Antibody Fv design against a DUF3127 domain-containing protein

The target is a DUF3127 domain-containing protein from Eubacteriales, and the sequence used may represent a single domain of it. The binder is an antibody Fv comprising heavy (HC) and light (LC) variable domains. Numbering runs sequentially along each chain rather than following an antibody convention, and residues without an HC or LC prefix belong to the target.

Target sequence: MKIYTELTQKVTVITKNATPYDVDGNKGITYRLVVMKDNDVEKIKVVDEKAYNMFQPGQEYLLTGEFDIRNARCGEWKVNGFKK

Starting design: VH: QVQLVQSGAEVKKPGASVKVSCKASGYTSTYPLLSWVRQAPGQGIEWMGWINLNSGSANYAQKVQGRVTMTTDRSTSTAYMDLRSLRSDDTAVYYCARLLDYYDNSSGGPSAKDVWGQGTTVTVSS VL: DVVMTQSPLSLPVTLGQPASISCRSSQSLDNKYGLEFFNWFQQRPGQSPRRLIYKLSDRDSGVPDRFSGSGSGTDFTLKISRVEAEDVGFYYCMQLVKLPFTFGGGTKVEIK

The predicted pose of the binder on its target:
């Protein structure tokens, strides 16, 4: 079960990171945004490449995201888009 | 190639204001944040803030908050920094810069370098 | 504000000798992804600054391998293994973890 949420405050996307990984032959890419919120810089994961490609560095967004409670490794909050 | 070209040197009296321009050529929308920094004679570098060249939104360092306005004119690809109520300790070289405060470590990540304007000397003297 | 303190302020070095520049932050710059938000800048006499090292230890393109960066927490170091004449100038550390972004006070490297 996924829980969908949205932030109530805009954040600035400073940049985007796509980091390849290889865990026991299982290859993939981790997508992250580097954001500024309340003058602090943070990294936040993005659910997939489609959502990742929606963001432009240097712009402000009201982020939306999801939390999957079925799996502890997938239980972290991840960005899935933004509200217009 | 991205180039930042600044307006010429300024000599001002205390209490006046100065408006420094920064024309961006070859600038892409990939990283629209443009920083302004300054360097007083014989001193270090002070970050004054940034402006988003696409939206016009600015974020100012607290030390200059209330005295600085950063604006952009997209039709001429020019950013402006207006510093008011000048004091002698505002004497500095002012730079506009694309600092590129980020990288990813993928093989396809951005390889763009930081870009600096040539600097604009502002002298505030009685 | 995060205060960045550099030492020494002036560093006279004989050509071919190593140089070491220290930078200390007023608070820890660690995060769960490492120290991605710490840079070193070089400013040659009469020129604009340029980025030398990013992500704590990664050299920018065209930067000779005699330059290396290291550190953690609050303590950071830029090393030049063998100083050359072209290395004369000012060096600044910069944190990008928290606004306002802040630079160290600078270290002048000179040949003497």
């Amino acid at each position: 079960m996924k829980i969908y949420t949205e932030l109530t405050q805009k954040v600035t996307v400073i940049t985007k990171n796509a980091t390849p990984y290889d865990v026991d032959g299982n290859k993939g890419i981790t997508y992250r945004l580097v954001v500024m919120k309340d003058n602090d810089v943070e990294k936040i994961k993005v659910v997939d490449e489609k959502a990742y490609n929606m963001f432009q560095p240097g712009q402000e967004y009201l982020l939306t995201g999801e939390f999957d409670i079925r799996n502890a490794r997938c239980g972290e909050w991840k960005v899935n888009g933004f509200k217009k | 190639q991205v180039q930042l070209v600044q307006s010429g040197a300024e000599v001002k009296k205390p209490g006046a204001s100065v408006k420094v321009s920064c024309k961006a050529s070859g600038y892409t929308s990939t990283y629209p944040l443009l920083s302004w920094v300054r360097q007083a004679p014989g001193q270090g570098i002070e970050w004054m803030g940034w402006i988003n060249l696409n939206s016009g939104s600015a974020n100012y360092a607290q030390k200059v908050q209330g005295r600085v306005t950063m604006t952009t004119d997209r039709s001429t690809s020019t950013a402006y920094m207006d510093l008011r109520s000048l004091r002698s300790d505002d004497t500095a070289v002012y730079y506009c810069a694309r600092l590129l405060d980020y990288y990813d470590n993928s093989s396809g990540g951005p390889s763009a370098k930081d870009v600096w304007g040539q600097g604009t000397t502002v002298t505030v003297s009685s | 504000d995060v205060v960045m303190t550099q030492s020494p302020l002036s560093l006279p070095v004989t050509l071919g000798q190593p140089a070491s520049i220290s930078c200390r932050s007023s608070q820890s710059l660690d995060n769960k992804y490492g120290l991605e938000f710490f840079n070193w800048f070089q400013q040659r006499p009469g020129q604009s600054p340029r980025r030398l090292i990013y992500k704590l230890s990664d050299r920018d393109s065209g930067v000779p391998d005699r330059f290396s960066g290291s550190g953690s927490g609050t303590d950071f170091t830029l090393k030049i293994s063998r100083v050359e004449a072209e290395d004369v100038g000012f060096y600044y550390c910069m944190q990008l973890v928290k606004l306002p972004f802040t630079f160290g006070g600078g270290t002048k490297v000179e040949i003497k």

The site consists mostly of strands, which present nonpolar side chains (Ile14, Val34, Met36, Val41) alongside polar and charged ones (Thr15, Asn17, Lys43), with Asn39 and Pro57 in loops. In the starting design, the heavy chain meets Ile14, Thr15, Asn17, Pro57 and Gly58, while the light chain covers Val34, Met36, Asn39, Val41 and Lys43. All structures and binding outcomes described here are computed, not measured. Each round is compared with the parent sequence, meaning the best design up to that point.

1. LC Tyr33→Gln is predicted to leave binding essentially unchanged from the parent sequence. In CDR-L1, the tyrosine rests against Lys43. Glutamine preserves that contact and adds a hydrogen bond to the Lys43 backbone, while HC Leu33 gains contact with Ile14. The new polar interaction may simply compensate for the lost ring surface, and the mutation is not retained.

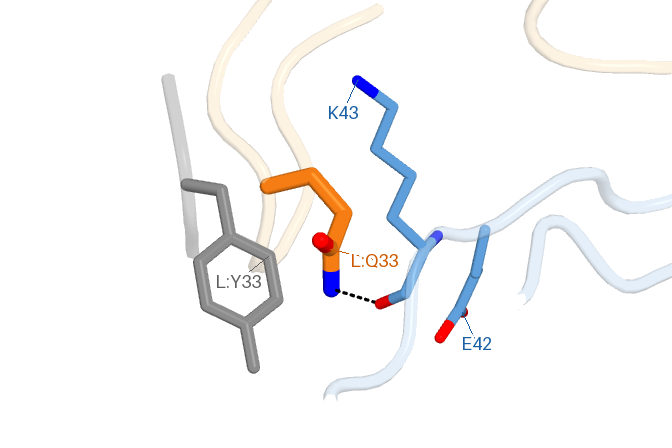
LC Tyr33→Gln near Glu42 and Lys43, with the old binder overlaid on the new pose; in the close-ups, old side chains are gray, new ones orange and target residues blue. The close-ups each come from a single predicted structure, whose polar contacts are dashed; the discussion ignores those that don't recur across predictions.

2. If LC Leu99→Phe is introduced, binding is expected to improve. Both residues at this CDR-L3 position lie against Met36 and Asn39 and form a main-chain hydrogen bond with Asn39. The contact gained is nearby, between LC Phe101 and Val41, which suggests that the loop settles more favorably against this nonpolar surface. The variant becomes the parent sequence.

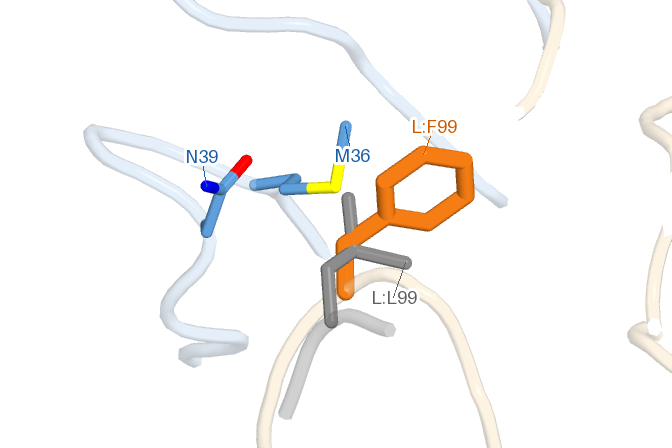
LC Leu99→Phe beside Met36 and Asn39.

3. Should HC Trp50→Thr/HC Asp104→Tyr be made, predicted recognition of the target deteriorates sharply. In the parent, HC Trp50 of CDR-H2 covers Thr12 and Met36, whereas HC Asp104 of CDR-H3 only grazes Asn17. The variant cannot be placed reliably on the target, so its contacts are unknown. Replacing a broad indole with a small side chain plausibly removes important packing, but the exchange of an acid for a bulky ring could also contribute. The pair is discarded.

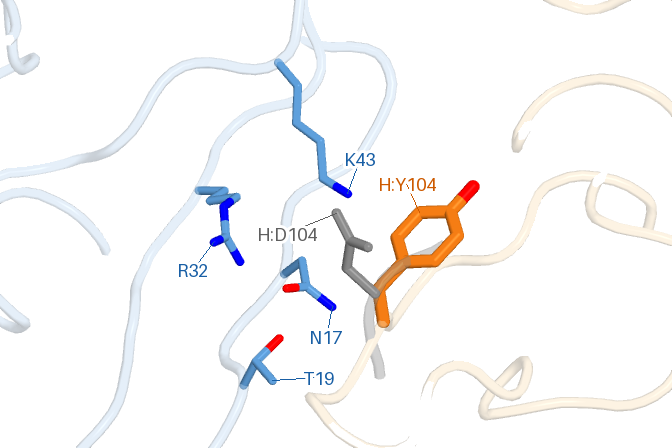
HC Asp104→Tyr with Asn17, Thr19, Arg32 and Lys43.

4. With LC Tyr33→Ile/LC Phe101→Met in place, modelled binding is weaker than for the parent sequence. The mutations remove the aromatic rings that meet Lys43 and Val41, respectively, and no dependable pose emerges. Since glutamine is tolerated at LC position 33 in round 1, a ring there seems dispensable. The cost may therefore lie in the branched, nonpolar isoleucine or in the flexible methionine that replaces the ring at Val41. Neither is kept.

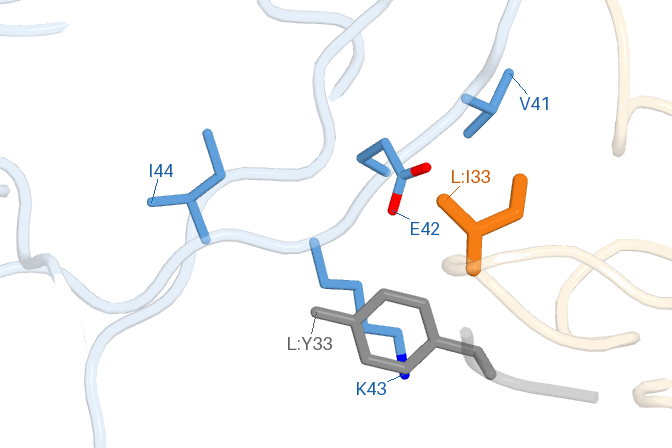
LC Tyr33→Ile near Val41, Glu42, Lys43 and Ile44, with the variant overlaid on the earlier pose.

5. The HC Leu33→Gly/LC Asn31→Gly form is predicted to grip the target far less tightly. HC Leu33 in CDR-H1 sits against Ile14 and Gly58, and LC Asn31 in CDR-L1 makes only marginal contact with Val41. The binding mode of the variant is too uncertain to interpret. Loss of the leucine's hydrophobic surface is a reasonable explanation, although either glycine could also loosen its loop. The parent sequence stands.

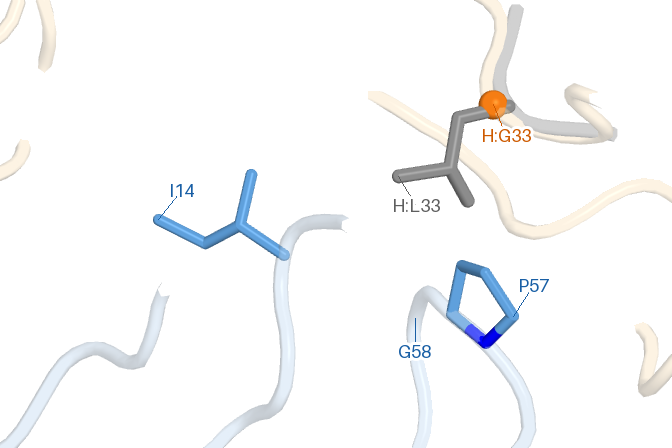
HC Leu33→Gly near Ile14, Pro57 and Gly58, with the variant overlaid on the earlier pose.

6. When LC Phe99→Lys is introduced into the parent sequence, predicted binding is improved. Like leucine and phenylalanine before it, lysine contacts Met36 and Asn39 and keeps the main-chain hydrogen bond to Asn39. Its methylene groups can presumably supply the packing while the charged tip remains solvated. Elsewhere, HC Tyr102 gains contact with Ile14, Val34 and Val41, and HC Tyr103 loses a backbone hydrogen bond to Asn17. The benefit may thus arise indirectly, through the seating of CDR-H3. The lysine is carried forward.

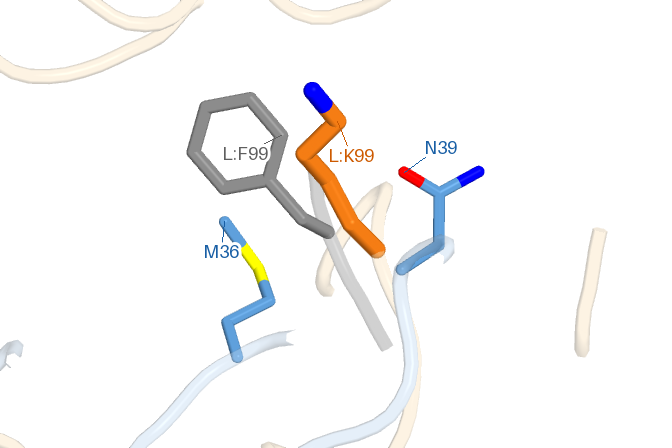
LC Phe99→Lys beside Met36 and Asn39.

7. LC Tyr33→Gln, now in the background of LC Lys99, yields no predicted change from the parent sequence. Here the tyrosine is hydrogen-bonded to Glu76. Glutamine gives up that bond, lies against Glu42 and Lys43, and hydrogen-bonds to the Lys43 backbone. One polar contact appears to substitute for another, and the mutation is not adopted.

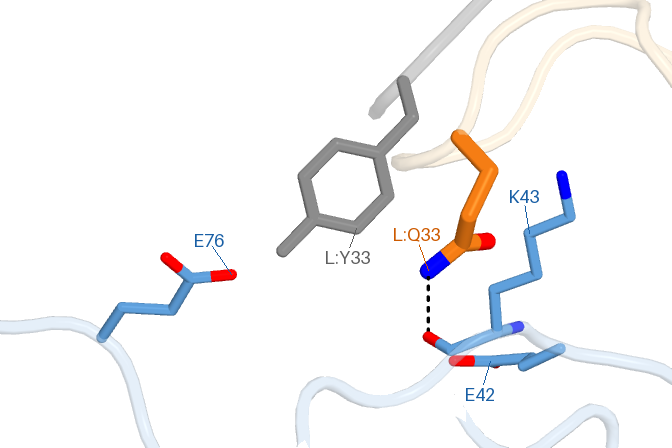
LC Tyr33→Gln with Glu42, Lys43 and Glu76.

8. If HC Tyr103→Asn/LC Tyr33→Gln is introduced, binding is expected to strengthen. HC Tyr103 in CDR-H3 has no persistent target contact, and the asparagine only brushes Thr15 and Asn17. LC Gln33 forgoes the bond to Glu76 and lightly touches Lys43, which now forms a salt bridge with HC Asp104. Because the glutamine alone is neutral on the same parent, the gain probably depends on the asparagine, by itself or in combination. A smaller neighbor may let the aspartate reach the lysine. Both mutations enter the parent sequence.

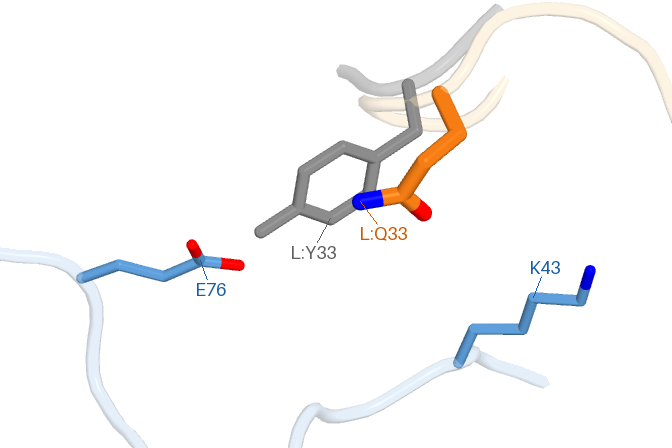
LC Tyr33→Gln with Lys43 and Glu76.

9. Should HC Tyr102→Gln be made, predicted recognition deteriorates. This CDR-H3 tyrosine lies across Ile14, Val34 and Val41, and its backbone hydrogen-bonds to Asn17. Glutamine keeps the hydrogen bond but loses the packing, as might be expected of a narrow polar side chain facing aliphatic residues. New contacts from LC Phe37 to Val34 and from LC Gln33 to the Lys43 backbone evidently do not compensate, and the tyrosine is retained.

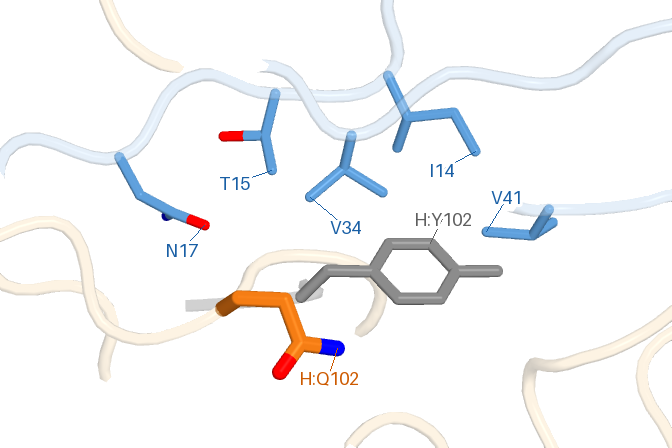
HC Tyr102→Gln among Ile14, Thr15, Asn17, Val34 and Val41.

10. With HC Tyr102→Asn/LC Lys99→Arg in place, computed binding is much weaker than for the parent sequence. The asparagine loses both the hydrophobic packing and the bond to Asn17, leaving only a glancing contact with Thr15. HC Asp104 also disengages from Asn17 and Lys43, while LC Phe37 reaches Val34. The arginine preserves the lysine's contacts and adds a hydrogen bond to Asn39. Together with round 9, this points to loss of the tyrosine as the likelier cause, although arginine is not tested alone. The pair is rejected.

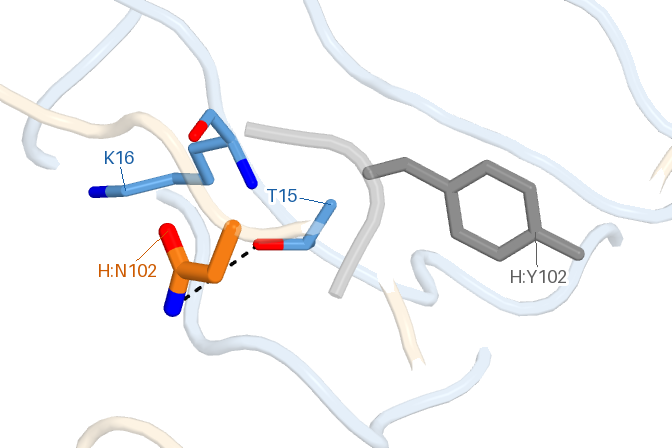
HC Tyr102→Asn near Thr15 and Lys16, with the old binder overlaid on the new pose.

11. The HC Asp101→Ala form is predicted to hold the target less tightly. Neither side chain makes lasting contact with the target, yet the adjacent HC Tyr102 loses its packing against Ile14, Val34 and Val41, and LC Phe37 again meets Val34. The aspartate may support the CDR-H3 conformation that presents the ring, and it stays in the parent sequence.

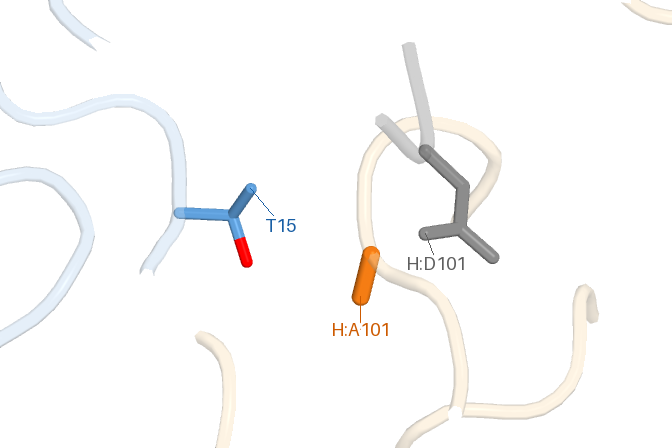
HC Asp101→Ala near Thr15.

12. When HC Ser106→Ile/LC Val97→Gly is introduced, predicted binding is left essentially unchanged. The CDR-H3 serine skims Thr19 and Pro20, and the isoleucine only Thr19. In CDR-L3, glycine maintains the valine's hydrogen bond to Val41, which joins the two backbones and needs no side chain. HC Tyr102 loses its backbone bond to Asn17 without evident net cost. Neither mutation is carried forward.

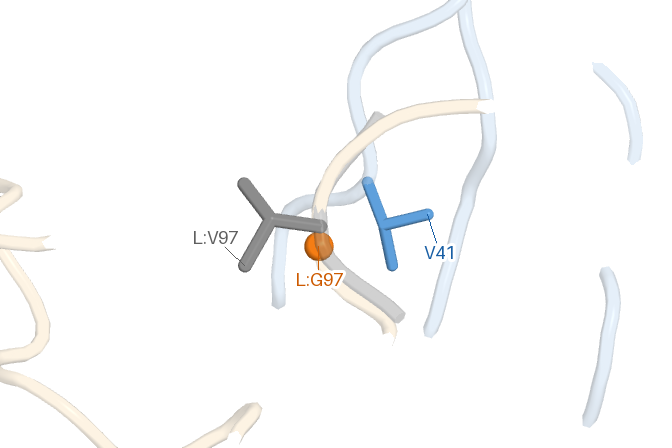
LC Val97→Gly beside Val41.

13. HC Pro110→His produces no predicted change relative to the parent sequence. This CDR-H3 position has no stable target contact with either residue, and the rest of the interface is unaffected. It appears to lie outside the binding surface, and the proline is kept.

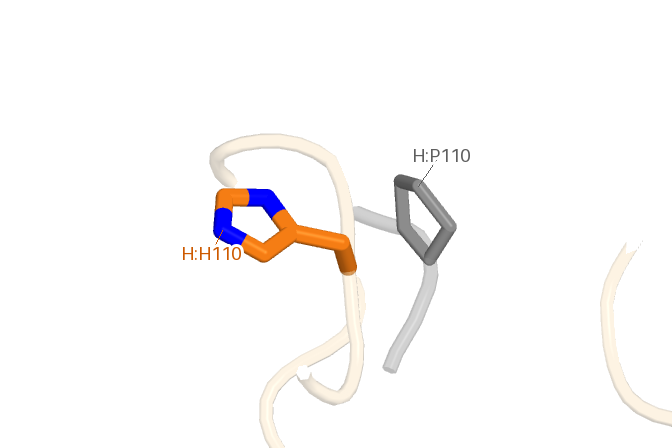
HC Pro110→His, with no target residue close enough to be drawn.

14. If LC Leu35→Asp is introduced, binding is expected to stay about the same. The CDR-L1 leucine has no regular partner on the target. The aspartate comes to rest against Lys43, but the salt bridge between LC Glu36 and that lysine is lost. The added acid may merely compete for a charge that is already paired, and it is not retained.

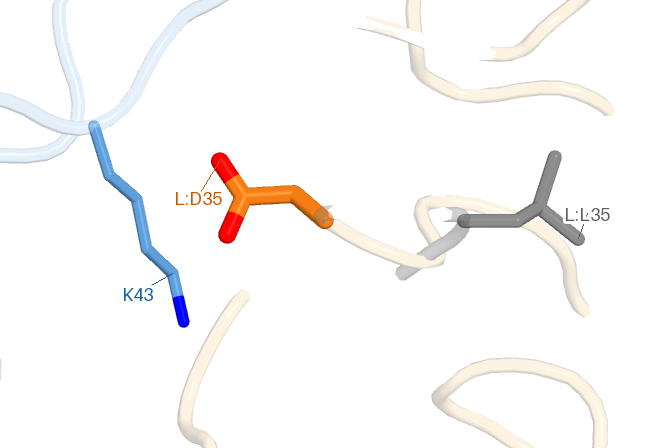
LC Leu35→Asp near Lys43, with the old binder overlaid on the new pose.

15. Should LC Gly34→Ala be made, predicted recognition deteriorates severely. Neither residue at this CDR-L1 position contacts the target consistently. Nevertheless, HC Tyr102 loses Ile14 and Val41, HC Asp104 loses Asn17, and LC Phe37 gains Val34. Direct contacts at the mutated site do not explain the result. The loop may require a backbone geometry, or a tight space, that suits only glycine. The mutation is discarded.

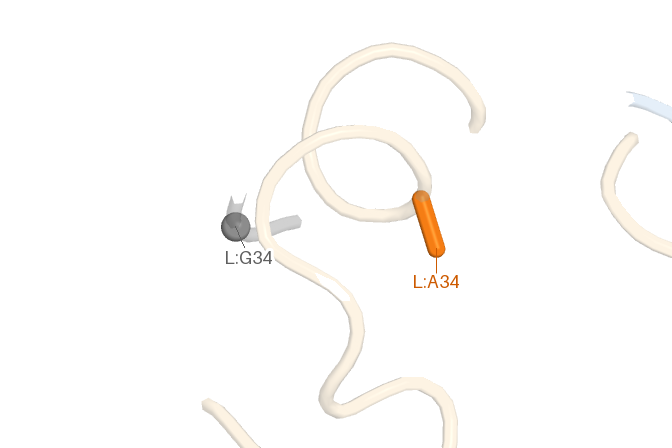
LC Gly34→Ala, with the old binder overlaid on the new pose and no target residue close enough to be drawn.

The best design overall is that of round 8, which differs from the start by HC Tyr103→Asn/LC Tyr33→Gln/LC Leu99→Lys. It is predicted to bind far better than the starting design, although confidence in its modelled interface is only moderate.

Final design: VH: QVQLVQSGAEVKKPGASVKVSCKASGYTSTYPLLSWVRQAPGQGIEWMGWINLNSGSANYAQKVQGRVTMTTDRSTSTAYMDLRSLRSDDTAVYYCARLLDYNDNSSGGPSAKDVWGQGTTVTVSS VL: DVVMTQSPLSLPVTLGQPASISCRSSQSLDNKQGLEFFNWFQQRPGQSPRRLIYKLSDRDSGVPDRFSGSGSGTDFTLKISRVEAEDVGFYYCMQLVKKPFTFGGGTKVEIK

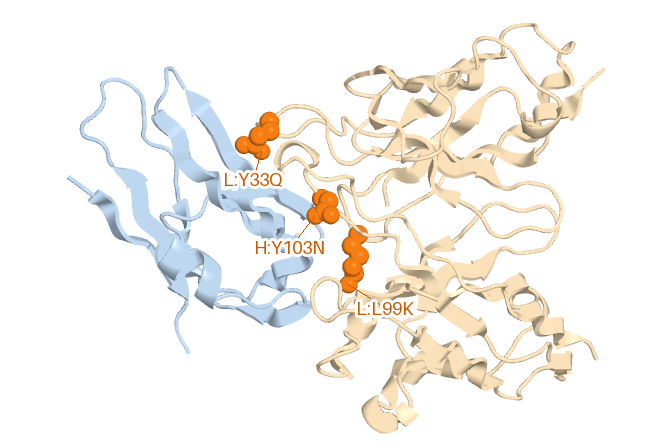
The final complex, with the target in pale blue, the binder in pale orange and side chains that differ from the start as orange spheres.

The predictions favor a binder that covers the nonpolar patch of Ile14, Val34 and Val41 with a large aromatic side chain, here HC Tyr102. Around it, HC Leu33 meets Ile14 and Gly58, HC Trp50 covers Thr12, Ile14 and Met36, and LC Phe37 and LC Phe101 flank Val41. These are best kept bulky and hydrophobic, though the evidence comes from paired mutations or, for LC Phe37, from contacts alone. CDR-L3 forms main-chain hydrogen bonds to Val41 and Asn39 through positions 97 and 99, with lysine preferred over leucine or phenylalanine at the latter, and HC Asn52 bonds to the Gly58 backbone. Complementary charges complete the modelled interface: HC Asp104 and LC Glu36 pair with Lys43, and LC Lys98 with Asp40. Asparagine is favored at HC position 103, at least alongside LC Gln33, whereas a further acid near Lys43 brings no predicted gain. The changes to avoid are smaller polar residues at HC position 102 and alanine in place of HC Asp101 or LC Gly34, which appear to position the contacting loops without themselves engaging the target.